# Fitting a minibinder to lumazine synthase

The surface this binder covers is mostly helical, with hydrophobic side chains bordered by polar and charged ones. It belongs to 6,7-dimethyl-8-ribityllumazine synthase from Wigglesworthia glossinidia brevipalpis. All structures and binding changes here are computational predictions, not laboratory observations.

Target sequence: MNTYEGKLQSKNSKIAIIISRFNSFINKNLLDGAIDSLKRIGRLKSENISIFWVPGVCEIPIIVNFLSKQNKYNGLITLGTVIQGKTFHHELISKDFNNIIFNISIKKNIPISVGVLYTRNINQAIERSGTKLGNKGSDAALSVLEMINLLKII

Starting binder, 69 residues in three helices: DDDDDDEEIIEQMIQFMERMIDDGGVDVDSMIEVVEWFLRNTPDLSPSERRIVERLLESLYEIERRQRQ

Predicted structure:
């Protein structure tokens, strides 16, 4: 059997992070985790990391779609937090977001990772935006690095 | 080919935004700014794509007017 795995080091890759301002206290922790993984593990220099702040998670797909057309970036990372609203449809909202991001990623042939938290309350979001053991921003960065490298060898 | 694929993505984005509005977690003013920015910075939208985005923007203006009362 033939096994292919992407490495995590990608020092020459250019990565855009699209991050929502709403719930910024939590999202700054996600950003810190993502940047740590990109620099410490991915070996990226700061000049190869671009950060795009948007008002909320709702605006992330528009910016992702725009950036994916520019042929500037090897991968995109989306960061945000959605705390359950009045309709209680977190699963559907999460699914809709993921489907859009996956469709852009497939059609533009660019890795895009999702580091968006969907939680019932702010305490759950804080718990999942902690250190590298529980930081979804770090996980999203590692995922996109792996995918960038895997696509190079297949 | 690529333009047809973009129309599907735009429709998905609009459906997603509408669901977020219904959930109540959206800043309508901020969404208006981003949609207006998108129209200004995507001059190659097809007529059908542009119409879809403009319909969303009109809906957002109506919501904004109601919130200011």
């Amino acid at each position: 059997m033939n096994t292919y795995e992407g490495k995590l080091q990608s020092k020459n890759s250019k990565i855009a992070i699209i991050i929502s301002r709403f719930n910024s206290f939590i999202n700054k922790n996600l950003l810190d985790g993502a940047i740590d993984s990109l620099k410490r593990i991915g070996r990226l220099k700061s000049e190869n990391i671009s950060i795009f702040w948007v008002p909320g998670v709702c605006e992330i797909p528009i910016i992702v779609n725009f950036l994916s057309k520019q042929n500037k970036y090897n991968g995109l990372i989306t960061l945000g937090t959605v705390i359950q609203g009045k309709t209680f449809h977190h699963e559907l909202i999460s699914k809709d977001f993921n489907n859009i991001i996956f469709n852009i990623s497939i059609k533009k042939n660019i890795p895009i990772s999702v580091g968006v938290l969907y939680t019932r309350n702010i305490n759950q979001a804080i718990e999942r935006s902690g250190t590298k053991l529980g930081n979804k921003g770090s996980d999203a960065a590692l995922s996109v690095l792996e995918m960038i490298n895997l696509l190079k060898i297949i | 080919d690529d333009d047809d694929d973009d129309e599907e993505i735009i429709e998905q984005m609009i459906q997603f935004m509408e669901r977020m509005i219904d959930d109540g977690g959206v800043d309508v003013d901020s969404m208006i700014e981003v949609v207006e920015w998108f129209l200004r910075n995507t001059p190659d939208l097809s007529p059908s794509e542009r119409r879809i985005v403009e319909r969303l923007l009109e809906s957002l203006y109506e919501i904004e007017r109601r919130q200011r009362q």

At each step, a script makes substitutions in the running best, and the variant is compared with that design.

## Along the first helix

Q: What do E8L and D23S do to the starting binder?

A: Predicted affinity is about the same, so neither is kept. The binder gives up E8's salt bridge to target K107, along with D23's hydrogen bond to target T87 and contact with I93. The new side chains find no lasting partners, which suggests these polar links are dispensable.

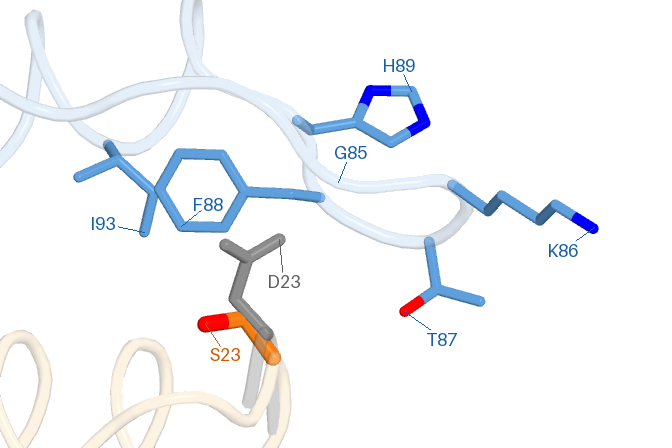
D23S near target T87, H89 and I93, with the old side chain gray, the new one orange and target residues blue. In every panel, a dashed line is a polar contact in that particular model; the text counts only contacts that most of the models share.

Q: How about D5E with Q12L?

A: Predicted binding holds level, and the starting design stays. Binder D5 hydrogen-bonds to the backbone of target K107, whereas E5 only grazes that residue. Binder Q12 touches target I100 and hydrogen-bonds to N103; leucine, with no polar tip, simply leans against N103.

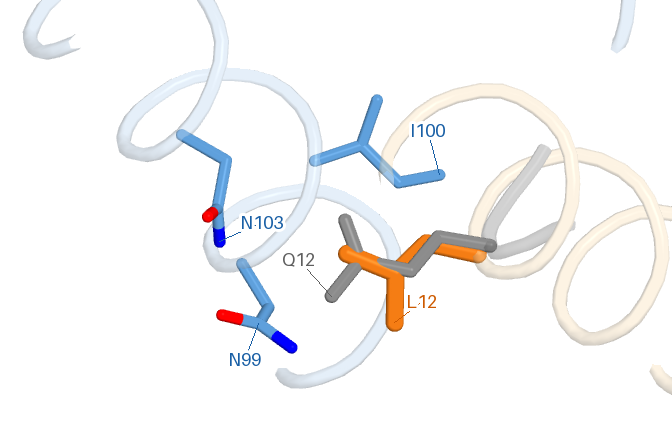
Q12L beside target N99, I100 and N103.

Q: And if Q12L comes with V35T?

A: This variant is predicted to bind more tightly and becomes the running best. Binder L12 now lies across target N99, I100 and N103, while position 35, in helix 2, loses a faint contact with target I62. Leucine plausibly suits the greasy I100, but its mixed showing over two pairings prevents giving it sole credit.

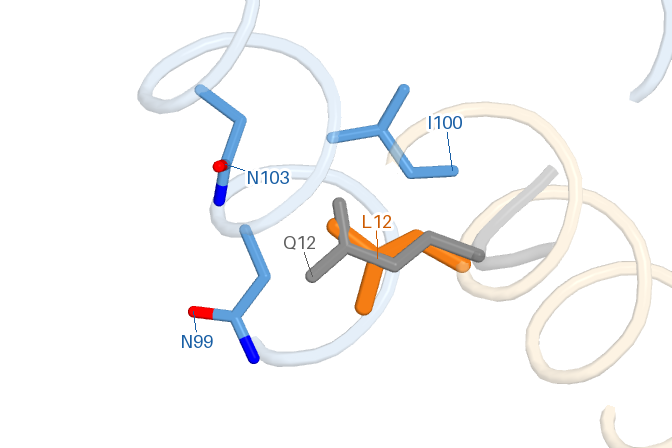
Q12L against target N99, I100 and N103.

Q: What follows from D5G and R19M?

A: The pair is expected to reduce affinity sharply and is dropped. No reliable bound arrangement emerges, so only the old contacts offer clues. Binder D5 engages target K107, and R19 lies along target L92 and I93 while forming a salt bridge with D96. Methionine removes that charge and glycine may loosen the helix, but their effects cannot be separated.

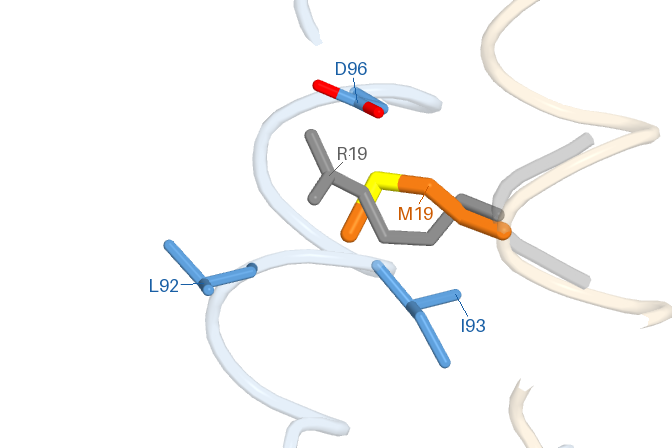
R19M with target L92, I93 and D96.

Q: How do L12E and M13G fare?

A: They give a far poorer predicted binder, which the model cannot place with confidence, and both are discarded. Binder L12 and M13 together cover target I100, with M13 also reaching P61, I62 and N65. A charge beside that hydrophobic patch and a missing side chain over it are both plausible costs.

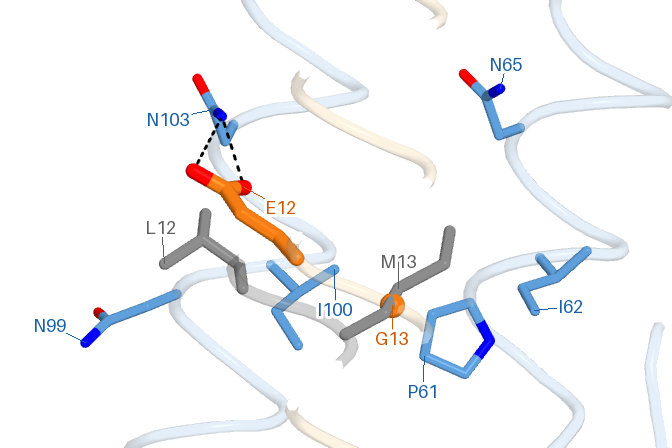
M13G and L12E near target P61, I62, N65, N99, I100 and N103.

Q: What happens with G24Q and S30G?

A: Expected affinity hardly moves, and the running best stands. Where binder G24 only skims target I93, glutamine reaches V82 and hydrogen-bonds to the backbone of I83. Binder position 30 goes from no persistent contact to brushing target P55 and E59. Losses elsewhere, including binder L12's contact with target N103, may offset the gains.

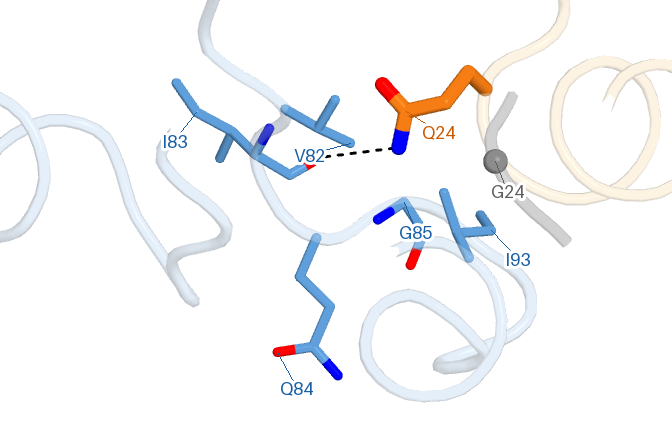
G24Q beside target V82, I83, Q84, G85 and I93.

## Around target C58, I62 and F66

Q: What is the effect of F38V with L45M?

A: The variant is predicted to bind much more weakly, lacks a trustworthy docked structure and is set aside. Binder F38, in helix 2, spans target I62, I63 and F66, and L45, in the following loop, also meets F66. Valine is probably too short to cover the same ground, though the methionine may contribute.

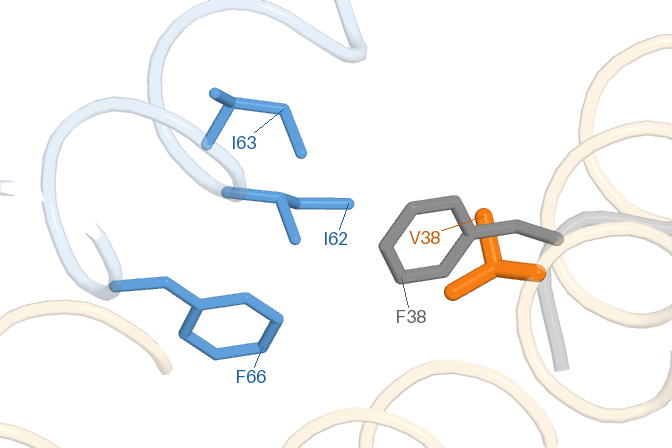
F38V near target I62, I63 and F66, with the variant overlaid on the earlier design's pose.

Q: What about F16D and V53Y?

A: A steep fall in affinity is predicted, with no dependable complex, and neither is retained. Binder F16 sits among target V57, C58, P61, F97 and I100, next to D96. Aspartate would put a negative charge in this largely oily pocket, beside another acid. In helix 3, tyrosine may also crowd the spot where binder V53 meets target F66.

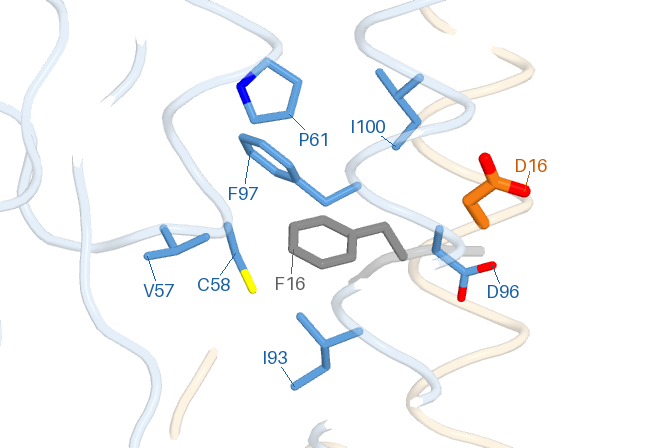
F16D among target V57, C58, P61, I93, D96, F97 and I100.

Q: Where do M31I and I52F lead?

A: This design is predicted to bind much more tightly and takes over as the running best. Binder I31 keeps methionine's contact with target C58. In helix 3, I52 only skirts target N65, F66 and K69, whereas F52 rests against N65 and F66. Binder M17 also gains contact with target C58. The larger ring may fill spare room, but neither substitution is tested alone.

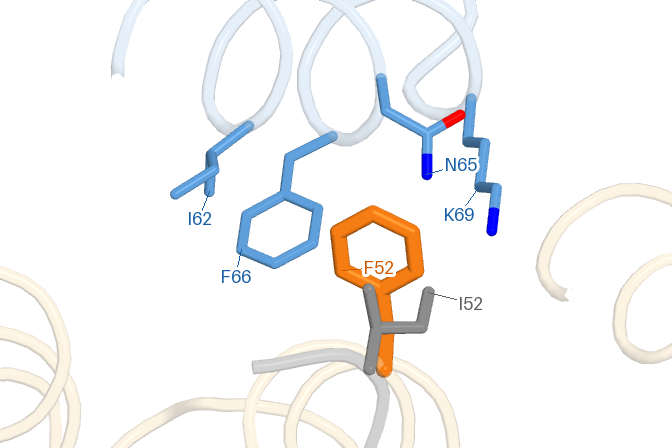
I52F near target I62, N65, F66 and K69.

Q: How does the binder respond to V34T and L45D?

A: It is a poorer predicted binder, so both are left behind. Binder T34 touches target P55 and E59 just as valine does, but D45 loses leucine's contact with target F66. That makes position 45 the likelier cause, since a short, charged side chain is an awkward partner for an aromatic ring.

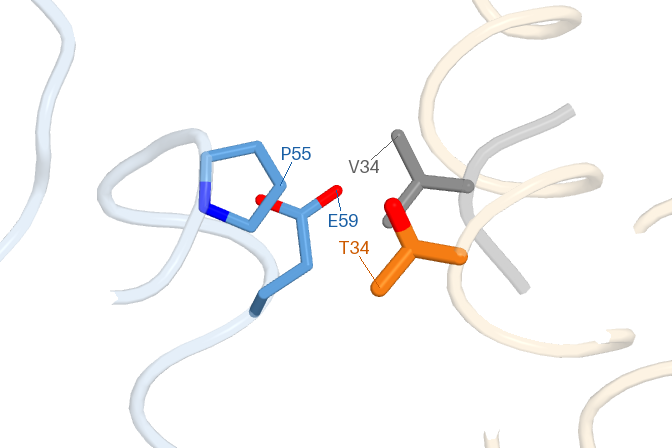
V34T beside target P55 and E59.

## The rim of the interface

Q: What comes of pairing G24Q with V34S?

A: The combination is expected to enhance affinity and is carried forward as the running best. Binder Q24 lies against target V82 and I93, where glycine makes no lasting contact. Binder S34 gives up valine's contact with target P55 but hydrogen-bonds to E59, a natural partner for a hydroxyl. G24Q with S30G brings no predicted gain, so the serine or the changed background may matter.

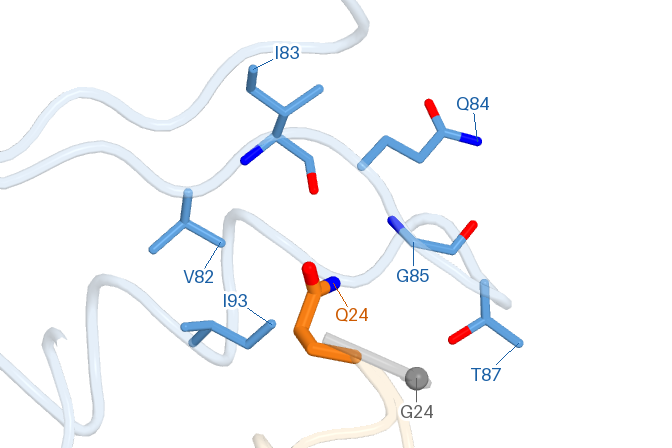
G24Q near target V82, I83, Q84, G85, T87 and I93.

Q: Do D2E and R66E make a difference?

A: Predicted affinity is essentially unchanged, and neither is adopted. These binder positions, at the N-terminus and in helix 3, have no persistent target contact before or after, which may be why even a charge reversal goes unnoticed.

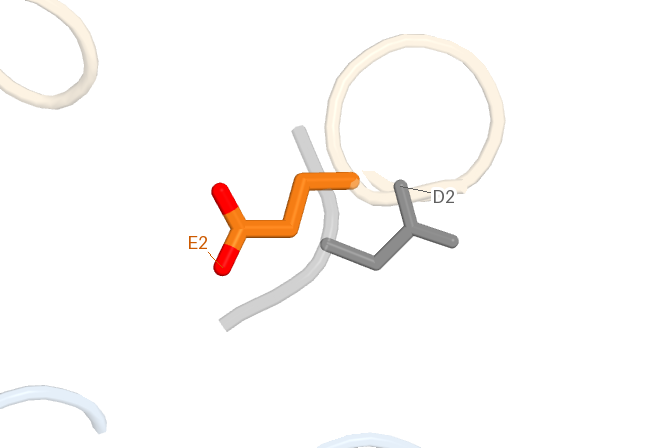
D2E, with no target residue close enough to draw.

Q: What do M13V and R19L bring?

A: The variant is a comparable predicted binder, leaving the running best in place. Binder V13 preserves methionine's contacts with target P61 and I100. Binder L19 loses the salt bridge to target D96 but keeps L92 and I93 and adds H89. The bridge therefore looks replaceable, and its loss alone is a doubtful explanation for the D5G and R19M result.

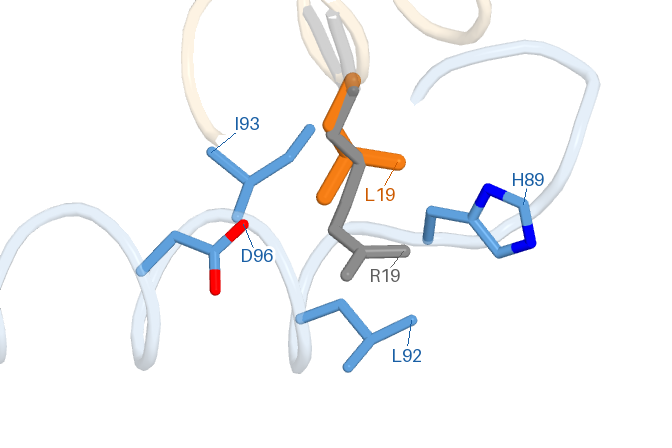
R19L with target H89, L92, I93 and D96.

Q: What happens under Q24L and L45W?

A: The design is predicted to bind more weakly and is not kept. Binder L24 still meets target I93 but swaps V82 for Q84, and binder M20 loses target V57. Binder W45 touches target F66, as leucine does. Leucine may suit the partly polar rim less well, or tryptophan may be too bulky; the contacts do not settle it.

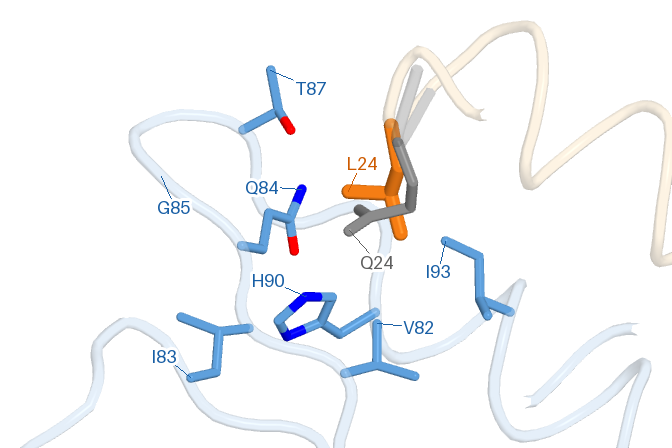
Q24L near target V82, I83, Q84, G85, T87, H90 and I93.

Q: How do E8L and Q15E play out?

A: Expected affinity stays similar, and the running best remains. Binder position 8 loses its salt bridge to target K107 and hydrogen bond to N103. Binder Q15 hydrogen-bonds to target D96, whereas E15 brings a like charge close to it. Both changes look unfavorable, but solvent may soften their effect at the edge.

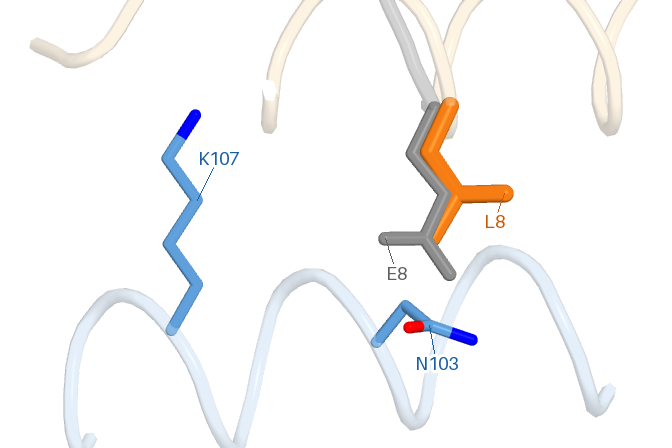
E8L beside target N103 and K107.

Q: What is the result of D23E and E49D?

A: No real change in affinity is predicted, so neither is taken up. Binder E23 keeps aspartate's hydrogen bond to target H89. Binder D49, in helix 3, still touches target F66 and adds a salt bridge to K69. Binder F16 and M20 lose contact with target I93 and V57, respectively, perhaps cancelling any benefit.

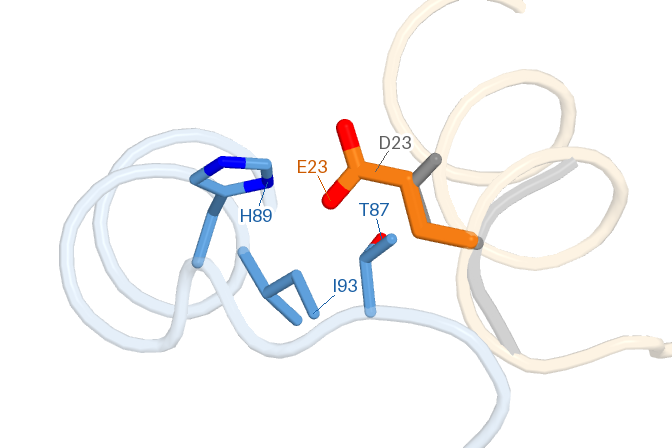
D23E near target T87, H89 and I93.

## What this target wants

The best design overall carries Q12L, G24Q, M31I, V34S, V35T and I52F. It is predicted to bind much more tightly than the start, through a confidently modelled interface.

Final sequence: DDDDDDEEIIELMIQFMERMIDDQGVDVDSIIESTEWFLRNTPDLSPSERRFVERLLESLYEIERRQRQ

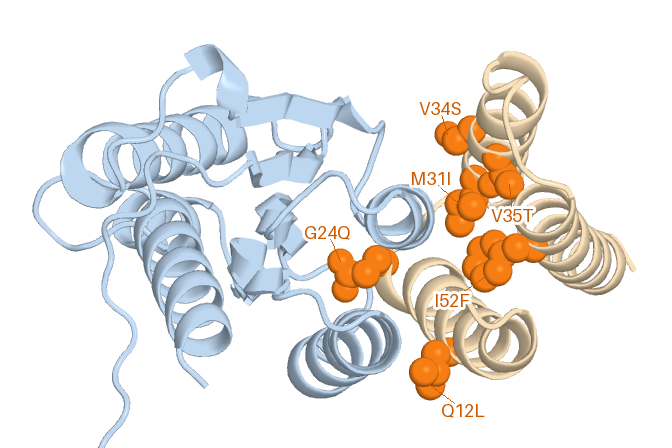
The whole final complex, with the target pale blue, the binder pale orange and side chains that differ from the start as orange spheres.

The predictions favor hydrophobic coverage of two patches, although paired substitutions make each position's role an inference. Around target C58, P61, I93, F97 and I100, they favor aromatic F16 on the binder, flanked by L12, M17, M20, I31 and methionine or valine at 13. Around target I62, N65 and F66, they favor the binder's F38 and F52 rings, with L45 nearby; every variant that replaces that leucine is a poorer predicted binder.

At the rim, the favored design sets binder Q24 against target V82 and I93, and a small hydroxyl, S34, against target E59. Individual salt bridges appear to count for little. The predictions argue most strongly against shrinking the central hydrophobic side chains or putting acids in their place.